# Designing a minibinder against a helical patch of HndA

A phenylalanine at the end of a short helix was the landmark of this site on NADP-reducing hydrogenase subunit HndA. Every structure here is a model, and each verdict on binding is a prediction from the modelled interface, not a measurement.

Target sequence: MSHIREGAVFLGEIDRIAEVLHKHKQDPRYLLAILLDIQESENYISIEAMRAAAEYLGVSESRVFAVVTFYRTLSQKKKGRKIIRVCMGTACHLRGSTAVLHELEKKLGIKSGGVTEDGEYTLETVNCVGACALAPVVTSGDITFGRMEPSKVAELLARGAFA

Starting 74-residue minibinder: SWEEEFEEFFEEMRDRLGDDFEEFKENFKLMVIFLKKSKDFEDDLDFYLELLKKRYEPFKDFDLEKIRRIIRRA

The predicted pose of the binder on its target:
């Protein structure tokens, strides 16, 4: 009996992507529908997913990537359930936003642009958020944390204050 | 020079795209990599430029031939 393994262990993103693909005919017209289904399933579209869709549909990877960058509802970056944004605008930078960012990177175990391994947090930087009187500013969801300091990071994380 | 033209393009895009600039820059770099590997480079480039023009308002009036030169030389 021949093996049908694709060189990957069962369960996880690769298997889910394959299931999405196989719900559709191998016809380029279904590219967007496939990408939307992958987005719904995985909350982002990985390079591996783009390559799999390209191979399945017989379209170039460059075309798949162009489509992904065109639609705002499609995301190439995996995002955590909670997004922490550190303002790096001029006022925030002058008042120490870099130190706040560094402490968040340290406590979360990731660099800016990253996602924690447990999928709970994404850490990002943003330009001016319009609340520079409260610098340094961190936002998460609709919550604004003004006058942030590195010393507050651990406490806020421990009590689940970020949204 | 090519380096000056490339830097001028990104500086112009930083001014025009604002908060979207860093996302655009990362996507553009990856897009160039994908395009350079494409079997049908010119057709895929045309497809990308058409979508880019529709995606971002600043590209509506931008000289797309400048972008073609940048990508071809990359």
């Amino acid at each position: 009996m021949s093996h049908i393994r694709e060189g990957a262990v069962f369960l996880g993103e690769i298997d889910r992507i394959a299931e999405v693909l196989h719900k559709h005919k191998q016809d380029p017209r279904y590219l967007l529908a496939i990408l939307l289904d992958i987005q719904e399933s995985e909350n982002y579209i990985s390079i591996e997913a783009m390559r799999a869709a390209a191979e399945y549909l017989g379209v170039s990877e460059s075309r798949v990537f162009a489509v992904v960058t065109f639609y705002r509802t499609l995301s190439q970056k995996k995002k955590g359930r909670k997004i922490i944004r550190v303002c790096m605008g001029t006022a925030c930078h002058l008042r120490g936003s870099t130190a706040v960012l560094h402490e968040l990177e340290k406590k979360l175990g990731i660099k800016s642009g990253g996602v924690t391994e447990d999928g709970e947090y994404t850490l990002e930087t943003v330009n001016c958020v319009g609340a520079c009187a409260l610098a340094p500013v961190v936002t998460s969801g609709d919550i604004t944390f003004g006058r942030m300091e590195p010393s507050k990071v651990a406490e806020l994380l421990a009590r689940g204050a970020f949204a | 020079s090519w380096e000056e033209e490339f830097e001028e393009f990104f500086e112009e895009m930083r001014d025009r795209l604002g908060d979207d600039f860093e996302e655009f820059k990362e996507n553009f770099k990856l897009m160039v990599i994908f395009l350079k590997k494409s079997k049908d480079f010119e057709d895929d480039l045309d497809f990308y430029l058409e979508l880019l023009k529709k995606r971002y308002e600043p590209f509506k009036d931008f000289d797309l031939e400048k972008i073609r030169r940048i990508i071809r030389r990359a």

That phenylalanine was the target's F70, which formed a hydrophobic strip with F65, A66 and V67, leading back to the polar S60, S62 and R63. The binder lay against it with helices 2 and 3. All replacements were in the binder, and each variant was built on and compared with the working design, the best one up to that point.

## Helix 3 along the hydrophobic strip

D44N/L51D ranked far worse than the starting design. The binder's D44 had hydrogen-bonded to the target's S60 and S62 and formed a salt bridge with R63, while L51 had rested on A66, V67 and F70. The variant had no reliable docked model. Asparagine gave up the charge and aspartate put one against nonpolar side chains, so either could have been responsible.

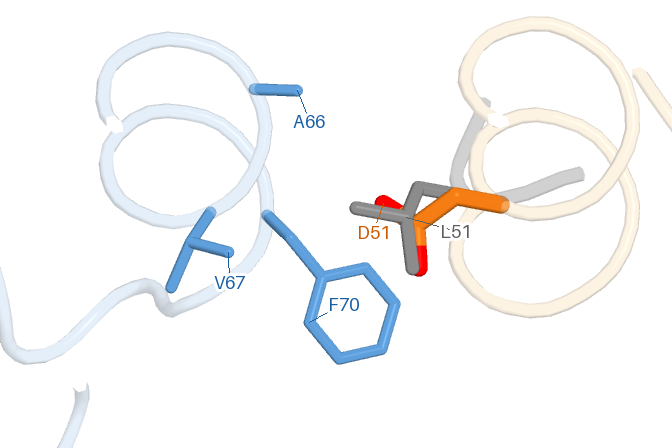
L51D overlaid on the earlier pose near A66, V67 and F70, with the old side chain gray, the new one orange and target residues blue. Only one of the repeated predictions is pictured each time, with dashes for its possible hydrogen bonds; a bond that most other predictions lack is treated as absent in the text.

K54L scored above the starting design and became the working design. Leucine lay against the target's F70 as lysine had, although the binder's L51 lost touch with V67. A wholly nonpolar side chain probably suited the aromatic ring better than one ending in a charge.

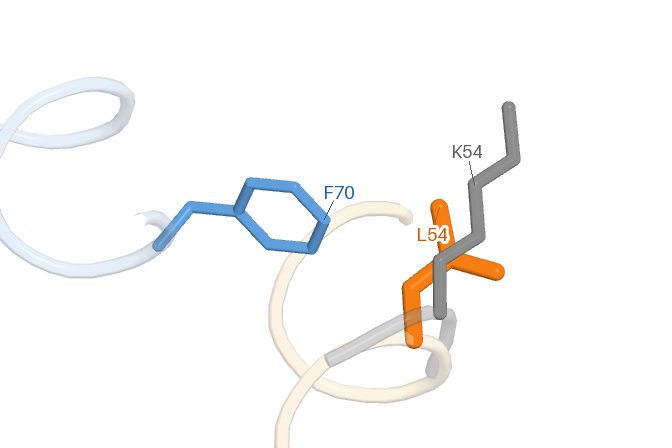
K54L beside the target's F70.

## The surface around S62 and A66

M31V/F47L ranked far worse, and no convincing complex emerged. The binder's M31 had covered the target's S62, F65 and A66, and F47 had covered R63, A66 and V67. Both replacements were smaller and may have left gaps over the little alanine, but their effects could not be separated.

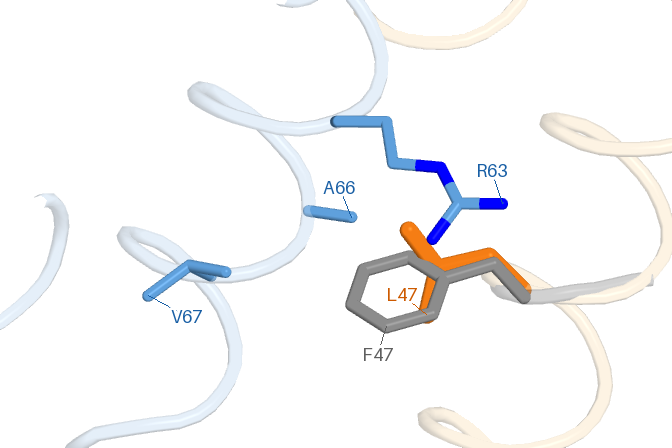
F47L superimposed on the earlier pose, with the target's R63, A66 and V67.

With L35H/R55L, the design fell far below the working design. The binder's L35 had leaned on the target's S62, and R55 had lain along F70 and R72. Leucine removed a positive charge from beside R72, but any benefit was hidden in a variant whose placement was uncertain. The polar histidine or the loss of arginine's reach might have been the cause.

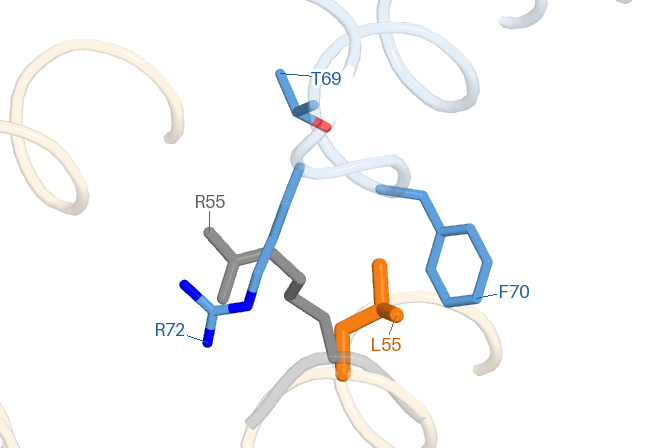
R55L set onto the earlier pose, near the target's T69, F70 and R72.

L35A alone also scored far below the working design. The binder's L35 had touched only the target's S62, yet shortening it left no dependable pose. That contact hardly explained so large a drop, and the leucine may also have supported the binder's own helix packing.

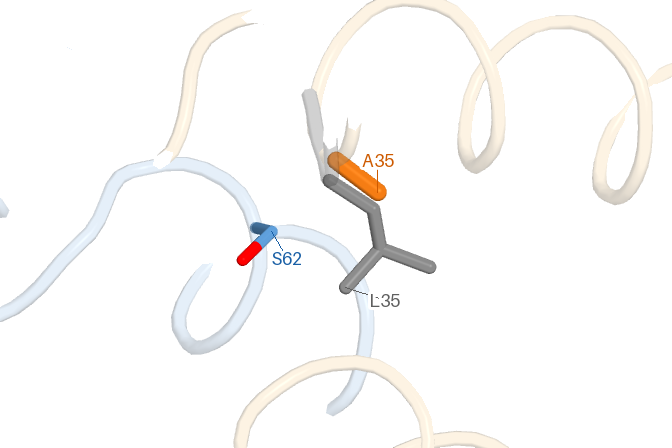
L35A next to the target's S62.

L35A/D44E ranked far worse as well. Glutamate kept the charge that D44 had offered the target's R63, but its extra length could have disturbed the hydrogen bonds to S60 and S62. The docking was again unreliable, and since L35A had done that alone, the result said little about glutamate.

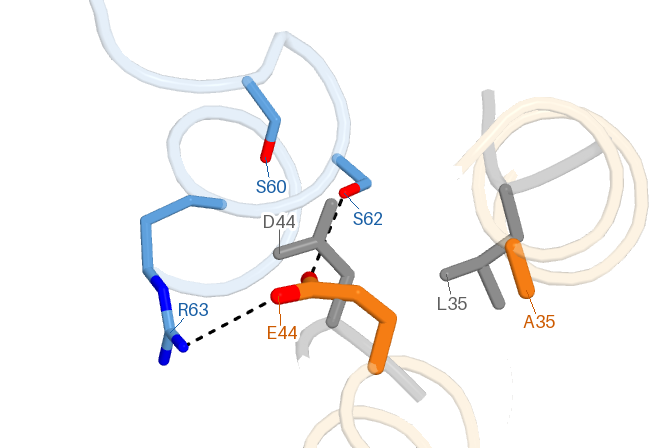
D44E and L35A with the target's S60, S62 and R63.

## The rim, the centre and the outer surface

E26S/R55F scored below the working design. Serine lost the salt bridge from the binder's E26 to the target's K77, while F55 sat against F70 and Y71 rather than F70 and R72. The binder's D43 gained a backbone-mediated hydrogen bond with R63, Y48 reached F70 and L51 regained V67, but L54 came off F70. The new contacts evidently did not repay the losses, and neither replacement could be blamed alone.

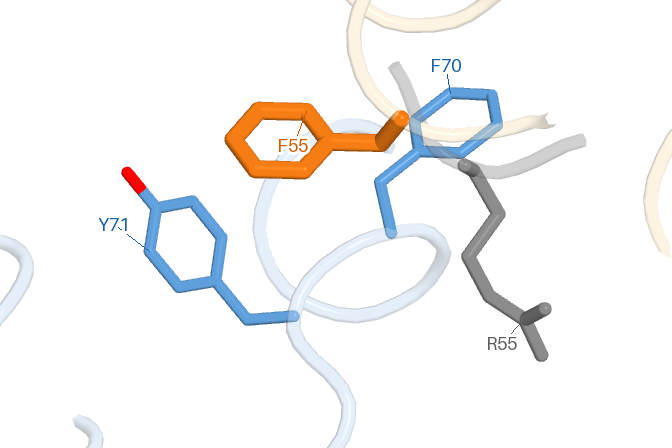
R55F with the target's F70 and Y71, the old binder overlaid on the new pose.

M31L/F47D landed far below the working design, without a trustworthy binding mode. Aspartate at binder position 47 might have paired with the target's R63, but it also put a charge where a ring had covered A66 and V67. That seemed the likelier problem, though leucine may have fitted S62, F65 and A66 less well than M31.

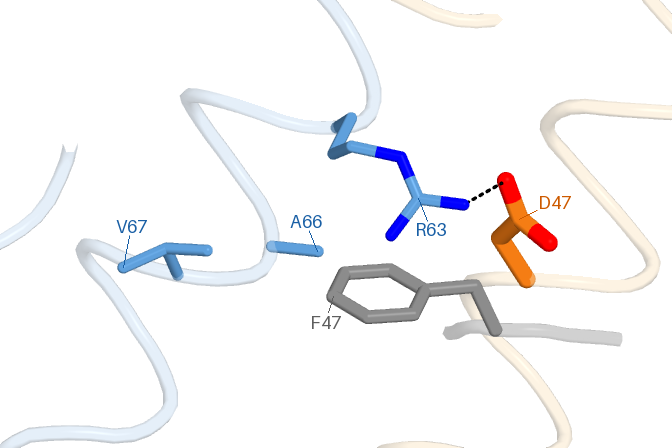
F47D beside the target's R63, A66 and V67.

W2Y/K60R ranked about level with the working design and was not kept. Neither binder position, in helix 1 and a loop respectively, touched the target consistently before or after, and both replacements were chemically conservative.

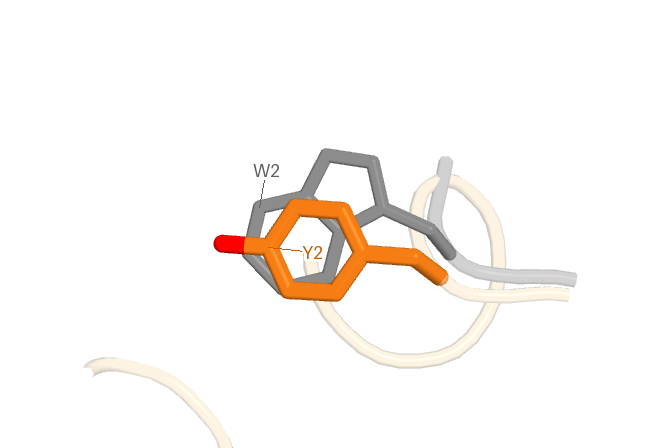
W2Y, with no target residue near enough to be drawn.

## Helix 2 against F65

F34Y scored much the same as the working design, which stayed in place. Tyrosine kept the phenylalanine's contacts with the target's E61, S62 and F65 but lost I47, and the binder's K37 no longer sat near the like-charged target residue R51. The hydroxyl appeared to be tolerated without adding anything.

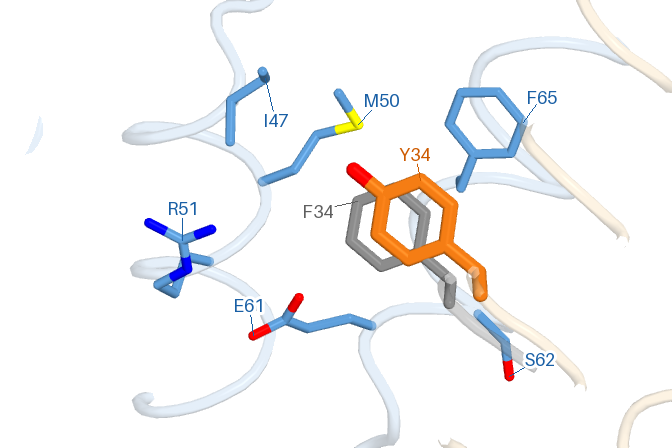
F34Y among the target's I47, M50, R51, E61, S62 and F65.

F34Y/Y48M ranked far worse and could not be placed with confidence. Because F34Y alone had been neutral, suspicion fell on Y48M, at least in this combination. The binder's Y48 had only grazed the target's A66, so direct contact did not explain the drop. Its ring may have helped brace the binder.

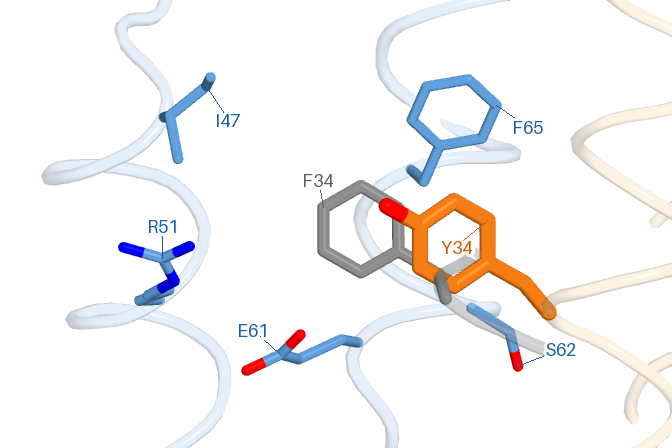
F34Y with the target's I47, R51, E61, S62 and F65.

M31F/F34L ranked better and was carried forward as the working design. F31 met the target's S62 and F65, with A66 no longer a steady partner, while L34 kept E61, S62 and F65 and gave up I47. The binder's Y48 settled onto A66, and its K37 was no longer close to the target's R51. Moving the ring one helical turn may have improved the fit around F65, but the credit belonged to the pair.

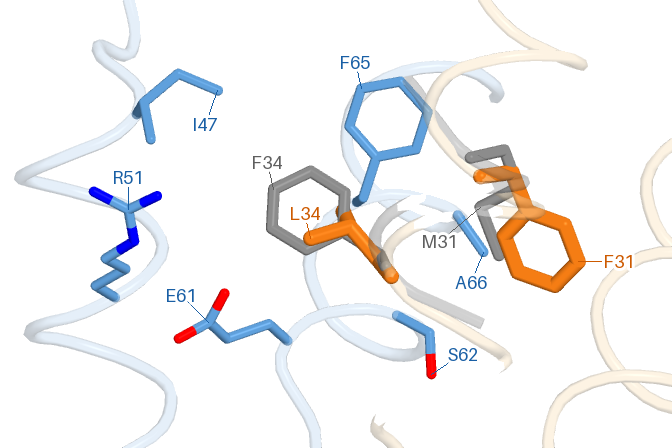
M31F and F34L amid the target's I47, R51, E61, S62, F65 and A66.

L34P/L51I scored far below this new working design, with no credible docked arrangement. The binder's L34 had rested on the target's E61, S62 and F65, and L51 on A66 and F70. Proline lacks the backbone NH that a helix relies on and probably distorted helix 2, though the differently branched isoleucine could have contributed.

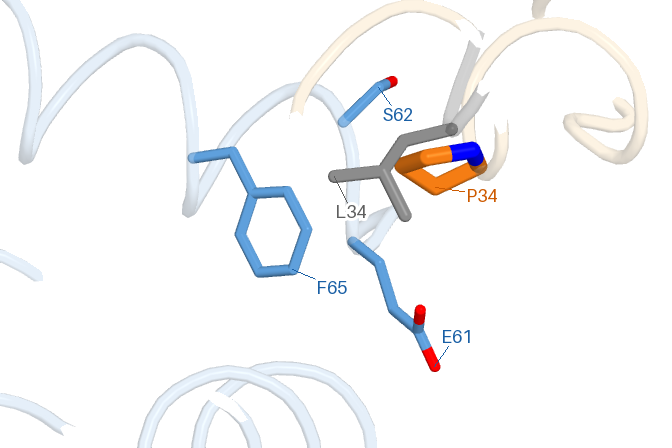
L34P facing the target's E61, S62 and F65.

## The polar end and the edge of F65

D44P/L51R came out far worse in the ranking, and its position on the target was unresolved. Proline could not reproduce D44's bonds to the target's S60, S62 and R63, and arginine brought a long, charged side chain to A66 and F70. Either was a plausible cause.

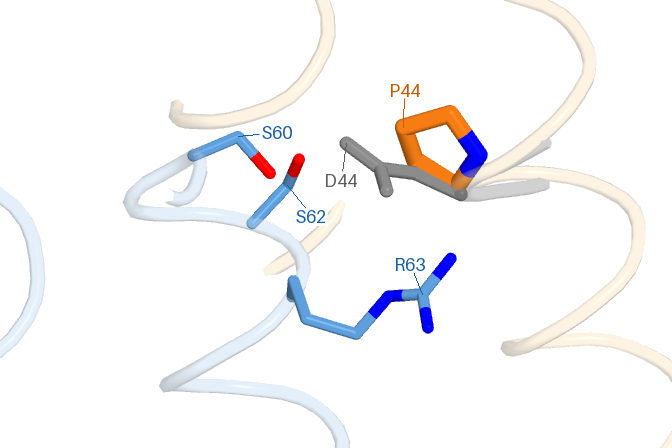
D44P placed on the earlier pose, near the target's S60, S62 and R63.

W2A/L30M scored above the working design and replaced it. Binder position 2 still had no lasting target contact, and M30 lay on the target's F65 as leucine had. Flexible methionine may have followed the ring more closely, but the contacts did not explain the gain, and an indirect effect of removing tryptophan remained possible.

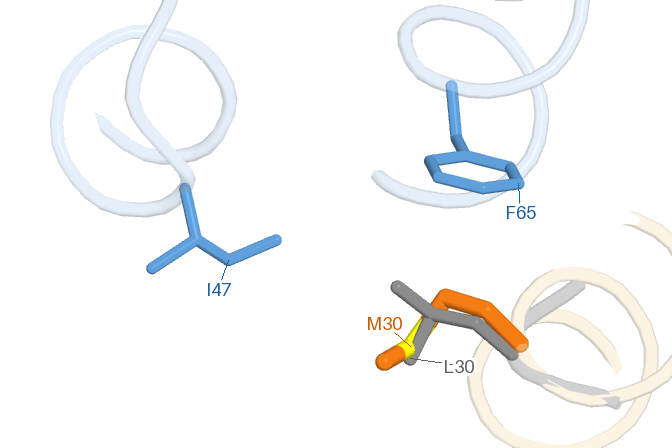
L30M near the target's I47 and F65.

N27Q/D44R ranked far worse, leaving no well-defined complex. The binder's N27 had touched the target's F65 and T69 and hydrogen-bonded to Q76, a fit that the longer glutamine may have upset. Arginine at 44 probably turned the attraction to the target's R63 into repulsion, though this was not tested alone.

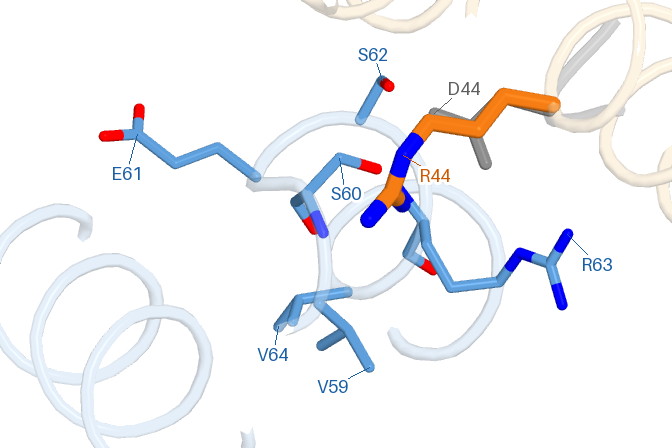
D44R overlaid on the earlier pose, beside the target's V59, S60, E61, S62, R63 and V64.

## What this site wants from a binder

The best design carried W2A/L30M/M31F/F34L/K54L and ranked far better than the start, with a confidently predicted interface.

Final sequence: SAEEEFEEFFEEMRDRLGDDFEEFKENFKMFVILLKKSKDFEDDLDFYLELLKLRYEPFKDFDLEKIRRIIRRA

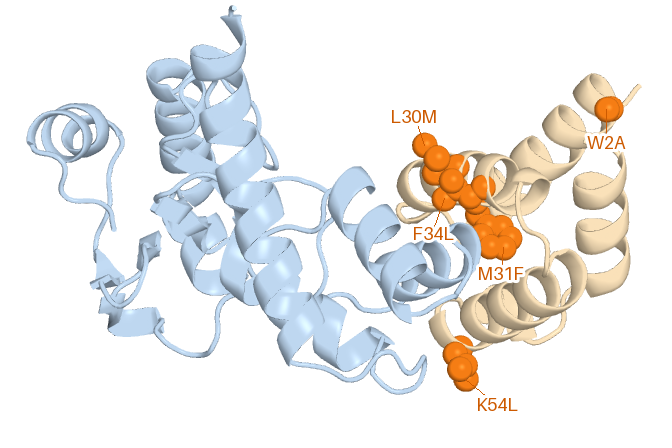
The final complex, with the target pale blue, the binder pale orange and the side chains changed from the start as orange spheres.

The predictions favored continuous nonpolar cover for the target's helix. On binder helix 2, that meant M30, F31 and L34 around F65, with L35 on S62. On helix 3, it meant aromatic F47 and Y48 over A66, and leucines 51 and 54 against F70.

Polar side chains were favored at the ends: the short, acidic D44 for the target's S60, S62 and R63, N27 for Q76, and R55 for the backbone of T69 and F70, despite its nearness to R72. These three, like F47 and L51, were only replaced alongside other residues, so their individual importance remained an inference.

The models argued against charges on the hydrophobic strip, proline in the contacting helices, and losing the negative charge opposite R63. They also disfavored trimming L35 or, less directly, replacing Y48, however modest those residues' target contacts looked.